Varying an antibody Fv against a Listeria LysM protein

The target is a LysM domain-containing protein from Listeria: MAEKAKKKEDEQVVAATEIKHIAKAGEKLSKIATDNNVTIGHLIALNELSTMVLEEGQVVYIQK

The starting Fv, with heavy (H:) and light (L:) chains each numbered sequentially, is: VH: QVQLVQSGAEVKKPGSSVKVSCKASGGTFTDYTYHWVRQAPGQGLEWIGRIVPIYGITNYNQKFKGRATITADKSTSTAYMELSSLRSEDTAVYYCARKDLLSRTSFDYWGQGTLVTVSS VL: QIQLTQSPSSLSASVGDRVTITCSASSSVLNIYWYQQKPGKAPKAWIYNASNLASGVPSRFSGSGSGTDYTLTISSLQPEDFATYYCQQSRNNPSTFGGGTKVEIK

Modelled complex:
Amino acid sequence: MAEKAKKKEDEQVVAATEIKHIAKAGEKLSKIATDNNVTIGHLIALNELSTMVLEEGQVVYIQK
Amino acid sequence: QVQLVQSGAEVKKPGSSVKVSCKASGGTFTDYTYHWVRQAPGQGLEWIGRIVPIYGITNYNQKFKGRATITADKSTSTAYMELSSLRSEDTAVYYCARKDLLSRTSFDYWGQGTLVTVSS
Amino acid sequence: QIQLTQSPSSLSASVGDRVTITCSASSSVLNIYWYQQKPGKAPKAWIYNASNLASGVPSRFSGSGSGTDYTLTISSLQPEDFATYYCQQSRNNPSTFGGGTKVEIK
Repeated sequence: MAEKAKKKEDEQVVAATEIKHIAKAGEKLSKIATDNNVTIGHLIALNELSTMVLEEGQVVYIQK
Repeated sequence: QVQLVQSGAEVKKPGSSVKVSCKASGGTFTDYTYHWVRQAPGQGLEWIGRIVPIYGITNYNQKFKGRATITADKSTSTAYMELSSLRSEDTAVYYCARKDLLSRTSFDYWGQGTLVTVSS
Repeated sequence: QIQLTQSPSSLSASVGDRVTITCSASSSVLNIYWYQQKPGKAPKAWIYNASNLASGVPSRFSGSGSGTDYTLTISSLQPEDFATYYCQQSRNNPSTFGGGTKVEIK
């Protein structure tokens, strides 16, 4: 008989990983949605957008 | 012709609520986002929040989160803003304004404003 | 949130004067909008995307700037231009307005 004390690894709290996209000139929100397998509504809600037209250099979060 | 027509002036007591309407005409209601902006007497403009009617998405200035509720009725082309737990500092003219969802324009049309007075 | 500081807060000028109003953002913004407001009236869209005049805005108005520093200029002030002018950013929530610049007749 042998009792082995199992050391539980400390569960590391993994923070949610941001995934973001930097809009290119003329890039459409629909393309970003399709490329990342999310909906346009998801992007509007997550990024608090008031228009679907993006500016070059605009940060568009896919996941926050 | 584009118009945003707001409900009339209101006098309210502290602790009560007010609901202001904004009826849109002259365009397709769901092509726009609707924003609420207030202006206290002699003061500047303060954004309260907005709704995206086609998706039913709202966002609020954190200052008003928990007190402001913005809704829209697509069948009547009307946006609403309700502000609860009113205080005297909520006395202001409340404007609705629209922004084209499909362009990078400013708030292109504004309602006439609704004076809300909060006094005991 | 992004704060917009307009300068000056008020000014007095004569008809025919060149007037410049500034709007400084606390961090870089991608666009700035300008509104004209007369007493007792709702604001009117005036300049969008920093430099584009809204429909019906006289060509004596112009806008410029990028990043954090933006201006509205009136090349030759007219009597109908006496109003308060507000800048706005709407890229970052909450959308914010500058404190306004009141243009008065001297």

Every structure and every verdict on binding here comes from a computed prediction, and none from a measurement.

Q: Round 1 makes the replacement L:N31Y in CDR-L1. The starting Fv cannot be placed reliably on the target, so L:Asn31 has no known partners. What does a large aromatic side chain do here?

A: The variant is expected to bind about as well as the start, which remains the running best. Its position on the target is just as uncertain, leaving no contacts to interpret.

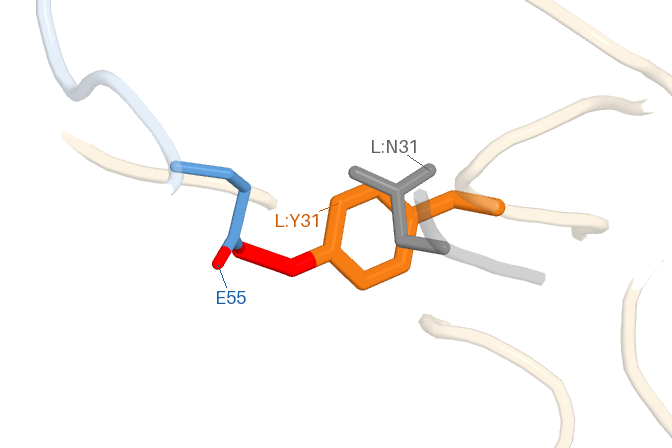
L:N31Y is shown near target Glu55, with the old side chain in gray, the new one in orange and the target's residues in blue. Each close-up shows one of several predicted models, with close polar atoms joined by dashes; a bond that most other predictions lack is treated as absent in the text.

Q: Round 2 puts a tyrosine in CDR-H3 with H:L102Y. Again, no contacts can be assigned to the old residue, H:Leu102. How does the ring fare in this loop?

A: This Fv is expected to be a stronger binder and becomes the running best. It now settles into a defined position, with H:Tyr102 against target Met52. Aromatic rings pair well with methionine's polarizable, sulfur-bearing side chain, which may help anchor the loop.

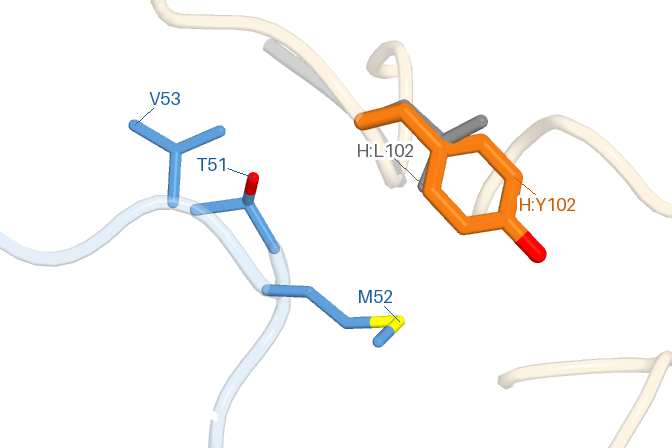
H:L102Y is shown with target Thr51, Met52 and Val53.

Q: Round 3 combines H:N59S in CDR-H2 with H:R104L in CDR-H3. H:Asn59 touches and hydrogen-bonds to target Glu48, while H:Arg104 rests on target Val53 and forms a salt bridge with Glu55. What follows from changing both?

A: A stronger binder is expected, and both replacements carry forward. H:Ser59 keeps the bond to Glu48, and H:Leu104 lies against Val53 and Glu55 without the salt bridge. Nonpolar packing may be worth more here than an ion pair competing with water, but neither replacement can be credited separately.

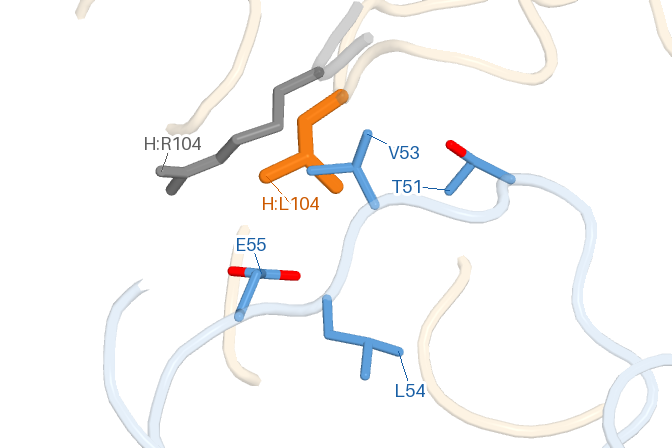
H:R104L is shown with target Thr51, Val53, Leu54 and Glu55.

Q: Round 4 tries H:R50L in CDR-H2. H:Arg50 hydrogen-bonds to the target's backbone at Glu48 and Leu49, and also to target Ser50. What happens with a side chain that makes no hydrogen bonds?

A: The result is expected to be a stronger binder and takes over as the running best. H:Leu50 sits against target Ser50, which gains a hydrogen bond from H:Lys99, while H:Ser59 loses its bond to Glu48. Possibly arginine's bonds do not repay the cost of stripping water from its charge, and leucine fills the space more cheaply.

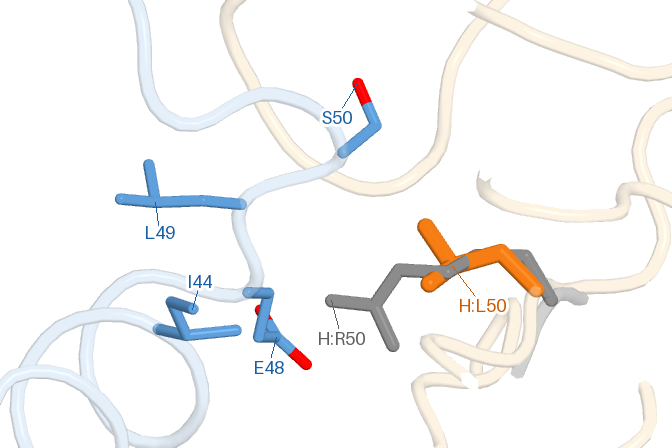
H:R50L is shown with target Ile44, Glu48, Leu49 and Ser50.

Q: Round 5 pairs H:Y55W with H:L101T. H:Tyr55, in CDR-H2, leans on Ile40 and Ile44 of a target helix. H:Leu101, in CDR-H3, nestles against target Thr51 and Met52, and its backbone hydrogen-bonds to Thr51 and to the Met52 backbone. How does this pair compare?

A: It is expected to make a far weaker binder and is dropped. The Fv no longer docks in any convincing way. Tryptophan may crowd the helix, or the shorter, more polar threonine may unsettle CDR-H3; this round cannot tell them apart.

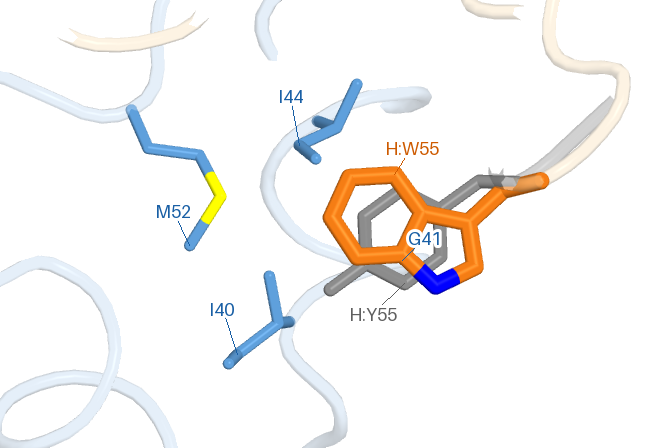
H:Y55W, laid onto the earlier design's pose, is shown with target Ile40, Gly41, Ile44 and Met52.

Q: Round 6 removes a CDR-L1 side chain with L:L30G. L:Leu30 lies across target Glu55, Gly57 and Gln58. How much does it contribute?

A: Predicted binding is about the same, so the running best stands. L:Gly30 only grazes Glu55. The leucine's contact with this largely polar patch seems to be worth little.

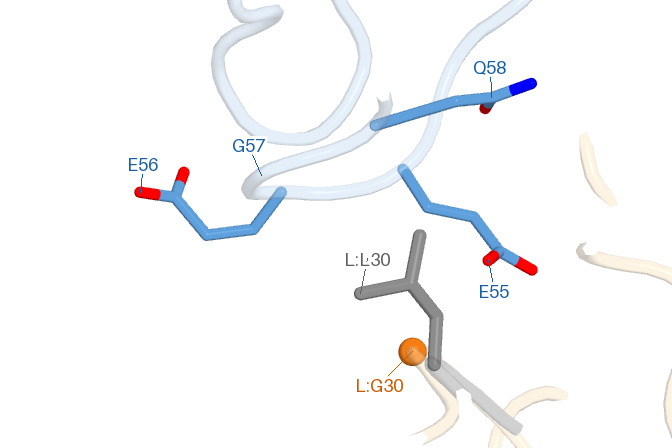
L:L30G is shown with target Glu55, Glu56, Gly57 and Gln58.

Q: Round 7 brings H:H35Y to CDR-H1, where H:His35 makes only faint contact with target Ser50. What comes of a larger ring?

A: A far weaker binder is expected, and histidine stays. H:Tyr35 finds no lasting contact with the target, and hydrogen bonds vanish between H:Lys99 and target Ser50 and between the H:Ser103 backbone and target Thr51. The extra bulk probably displaces CDR-H3, so a residue with little direct contact can still matter through its neighbors.

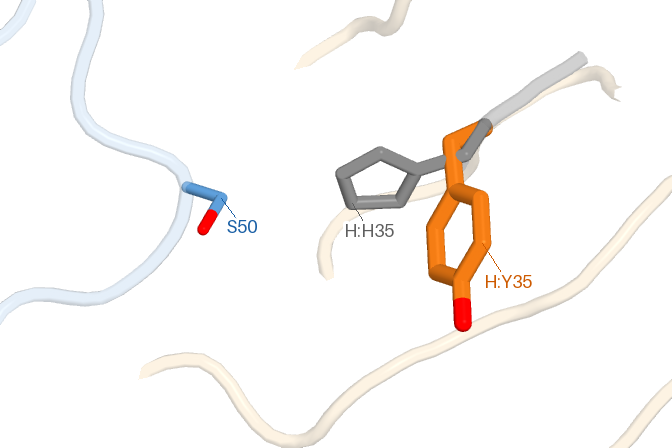
H:H35Y is shown with target Ser50.

Q: Round 8 tests H:L101R alone. H:Leu101 holds target Thr51 and Met52 through both packing and backbone hydrogen bonds. Arginine offers the same backbone with a long, charged side chain. What is the effect?

A: The variant is expected to be a far weaker binder and is set aside. No dependable placement on the target remains. The backbone bonds probably rely on a snug nonpolar side chain, a reading that also fits the threonine variant in round 5.

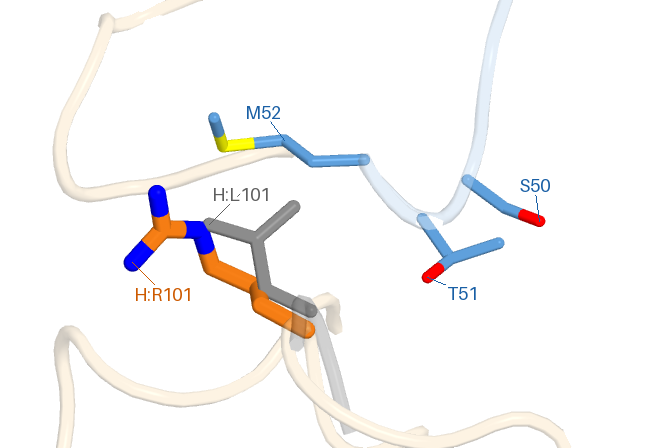
H:L101R, laid onto the earlier design's pose, is shown with target Ser50, Thr51 and Met52.

Q: Round 9 makes H:S103G in CDR-H3. H:Ser103 hydrogen-bonds to target Thr51 through its own backbone. Does its side chain matter?

A: With glycine, the Fv is expected to be a weaker binder, so serine is retained. H:Gly103 loses the bond and merely brushes target Val53. Glycine's flexibility may let the loop drift from the shape that presents its backbone to Thr51.

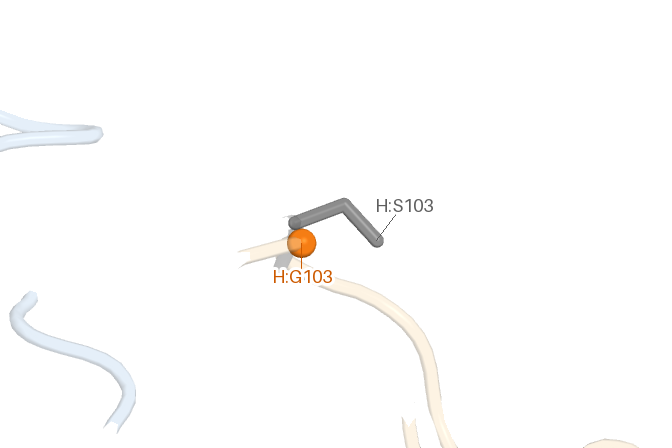
H:S103G is shown with the old binder laid onto the new pose and no target residue close enough to draw.

Q: Round 10 tries H:Y55M, replacing the ring that rests on target Ile40 and Ile44 with a flexible chain. Where does that leave the Fv?

A: It is expected to be a comparable binder, and the running best is unchanged. H:Met55 covers the same isoleucines, suggesting that this face of the helix needs a nonpolar partner but not necessarily an aromatic one.

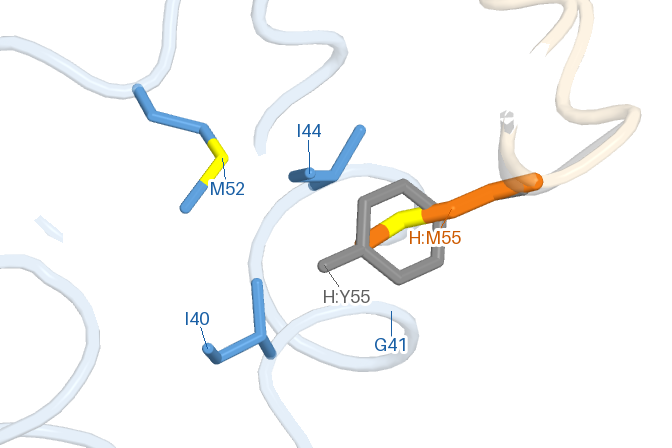
H:Y55M is shown with target Ile40, Gly41, Ile44 and Met52.

Q: Round 11 places methionine nearby in CDR-H2, with H:I57M. H:Ile57 fits against Gly41, Ile44 and Ala45 of the target helix. How does methionine do here?

A: This one is expected to be a weaker binder and is not kept. H:Met57 touches Ile44, Ala45 and Glu48 but leaves Gly41. H:Ser59 regains its bond to target Glu48, yet L:Asn93 no longer packs against that residue, nor H:Leu50 against target Ser50. The longer chain seems to shift how the Fv sits.

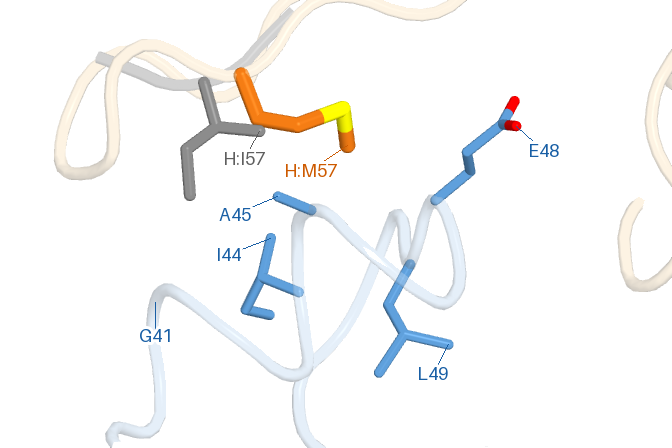
H:I57M is shown with target Gly41, Ile44, Ala45, Glu48 and Leu49.

Q: Round 12 joins H:Y102F to L:R91K. H:Tyr102 lies on target Met52, and L:Arg91, in CDR-L3, just reaches target Gln58 and Val59. What do these conservative replacements do?

A: Expected binding stays about level, and neither is adopted. H:Phe102 still meets Met52, while L:Lys91 has no consistent target partner. Unless the effects cancel, both the tyrosine hydroxyl and the arginine's light touch appear dispensable.

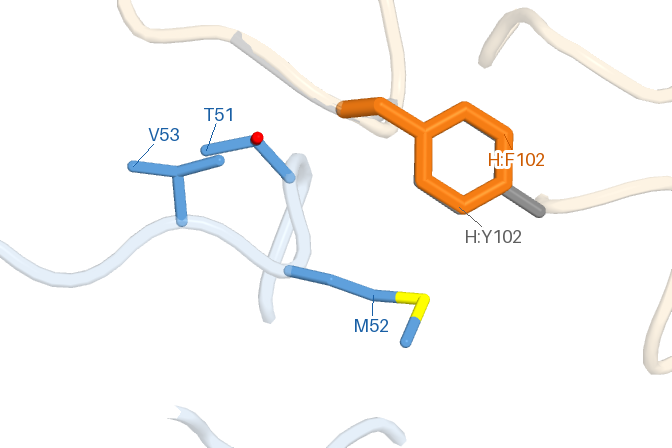
H:Y102F is shown with target Thr51, Met52 and Val53.

Q: Round 13 uses H:Y55F to take the hydroxyl off the tyrosine beside target Ile40 and Ile44. Does that register?

A: The variant is expected to be neither a stronger nor a weaker binder, and tyrosine stays. H:Phe55 contacts the same residues. Together with the methionine result, this points to nonpolar surface as the useful feature.

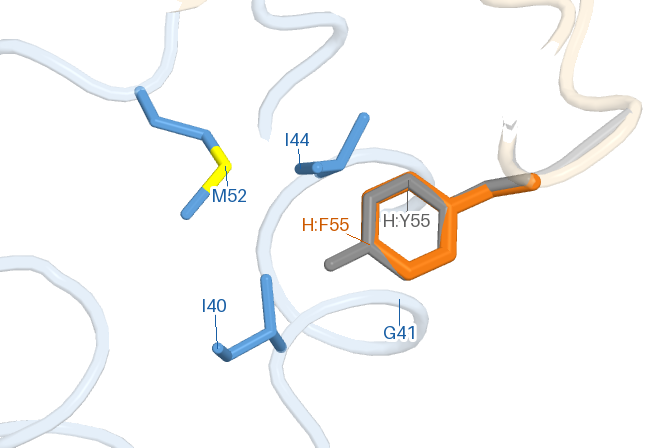
H:Y55F is shown with target Ile40, Gly41, Ile44 and Met52.

Q: Round 14 removes a negative charge from CDR-H3 with H:D100S. H:Asp100 only skims target Ser50 and Thr51. What does serine bring?

A: A binder of similar strength is expected, so the running best holds. The H:Ser100 backbone hydrogen-bonds to Thr51, and L:Arg91 gains a bond to target Gln58. The contacts alone do not explain why these additions bring no predicted gain.

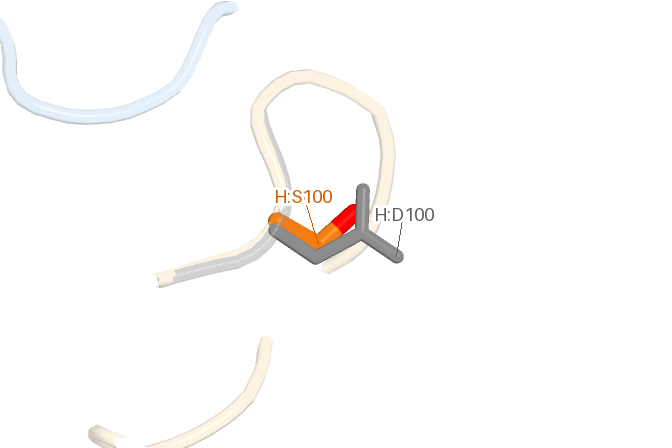
H:D100S is shown with no target residue near enough to draw.

Q: Round 15 combines H:K99T with L:N93K. H:Lys99, in CDR-H3, hydrogen-bonds to target Ser50 and lies along Thr51. L:Asn93, in CDR-L3, touches and hydrogen-bonds to target Glu48. What results from removing one lysine and adding another?

A: The pair is expected to give a weaker binder and is left behind. H:Thr99 scarcely reaches Ser50. L:Lys93 stays against Glu48 but bonds to its backbone, forming no salt bridge, and H:Ser59 recovers its bond to Glu48. Losing the reach of H:Lys99 is a plausible cause, though either replacement could be responsible.

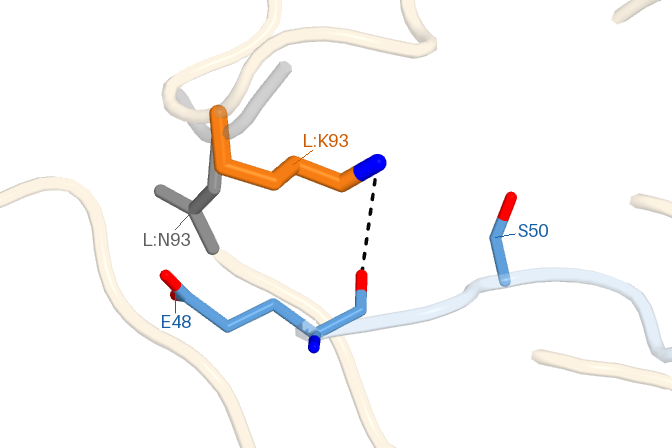
L:N93K is shown with target Glu48 and Ser50.

Q: Round 16 shortens H:Ile57, the partner of target Gly41, Ile44 and Ala45, with H:I57V. What is one carbon worth?

A: Predicted binding is essentially unchanged, and isoleucine remains. H:Val57 keeps Ile44 and Ala45 while giving up Gly41. Methionine also loses Gly41, so its penalty in round 11 more likely comes from its length and shape than from that missing contact.

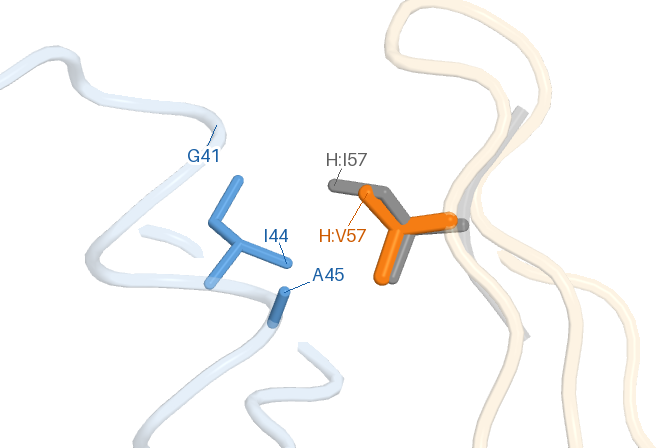
H:I57V is shown with target Gly41, Ile44 and Ala45.

Q: Round 17 makes L:N93Y, exchanging the small amide that touches and hydrogen-bonds to target Glu48 for a ring with a hydroxyl. How does it fare?

A: The Fv is expected to be a far weaker binder, and the replacement is discarded. L:Tyr93 still presses against Glu48, but the hydrogen bond is gone. Covering a carboxylate without bonding to it may be costly, although the contacts hardly account for so large a drop.

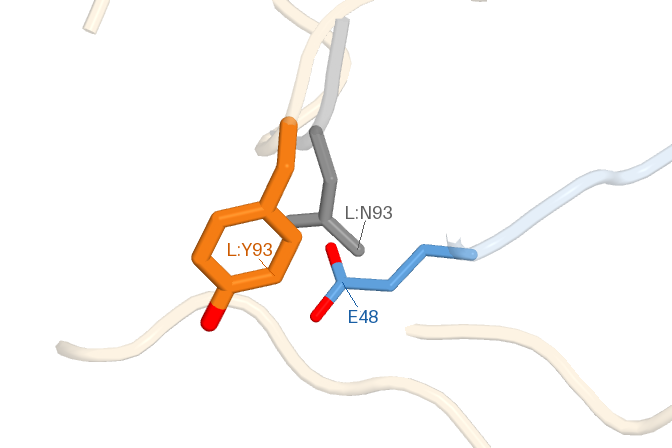
L:N93Y is shown with target Glu48.

Q: Round 18 tries L:N93D. Aspartate has nearly the shape of the asparagine bonded to target Glu48, but carries a charge. What is the outcome?

A: A weaker binder is expected, so asparagine stays. L:Asp93 makes only glancing contact with target Asn47 and Glu48. Its side chain cannot donate a hydrogen bond and probably repels the glutamate.

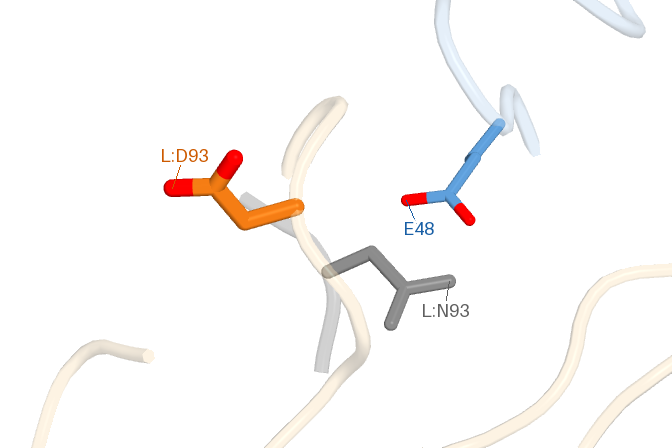
L:N93D is shown with target Glu48.

The best design overall is the running best from round 4, carrying H:R50L, H:N59S, H:L102Y and H:R104L. It is expected to be a far stronger binder than the start, though its interface is predicted with only moderate confidence.

Its sequence is: VH: QVQLVQSGAEVKKPGSSVKVSCKASGGTFTDYTYHWVRQAPGQGLEWIGLIVPIYGITSYNQKFKGRATITADKSTSTAYMELSSLRSEDTAVYYCARKDLYSLTSFDYWGQGTLVTVSS VL: QIQLTQSPSSLSASVGDRVTITCSASSSVLNIYWYQQKPGKAPKAWIYNASNLASGVPSRFSGSGSGTDYTLTISSLQPEDFATYYCQQSRNNPSTFGGGTKVEIK

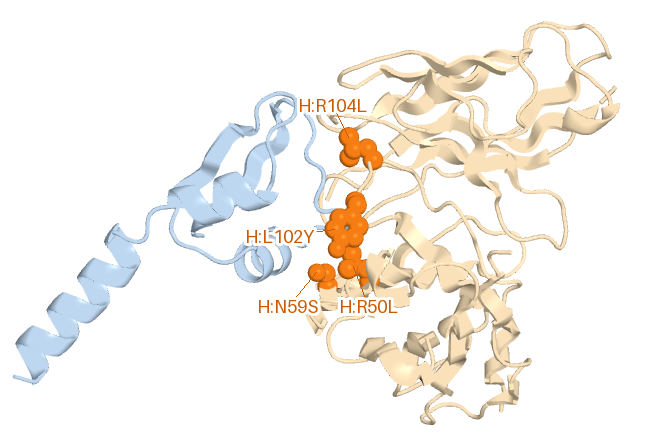
The whole final complex has the target in pale blue and the binder in pale orange, with side chains that differ from the start as orange spheres.

The predictions favor a binder that lays CDR-H3 along the target loop from Ser50 to Glu55. H:Leu101 supplies nonpolar packing and backbone bonds at Thr51 and Met52, an aromatic ring at H:102 meets Met52, and the H:Ser103 backbone bonds to Thr51. H:Leu104 covers Val53 and Glu55, and the latter also takes a hydrogen bond from L:Asn31. Around target Ser50, H:Thr33 and H:Lys99 provide hydrogen bonds, and leucine is preferred to arginine at H:50.

On the target helix, the predictions favor nonpolar side chains: tyrosine, phenylalanine or methionine at H:55, and a compact, branched isoleucine or valine at H:57. Target Glu48 is best served by a small, neutral hydrogen-bond donor at L:93. There appears to be more freedom at L:30, L:91 and H:100.

The predictions argue against arginine at H:101, glycine at H:103, a larger ring at H:35, a longer chain at H:57, and a bulky or acidic residue at L:93. Overall, they favor close nonpolar fit and a well-supported CDR-H3 over simply adding hydrogen bonds.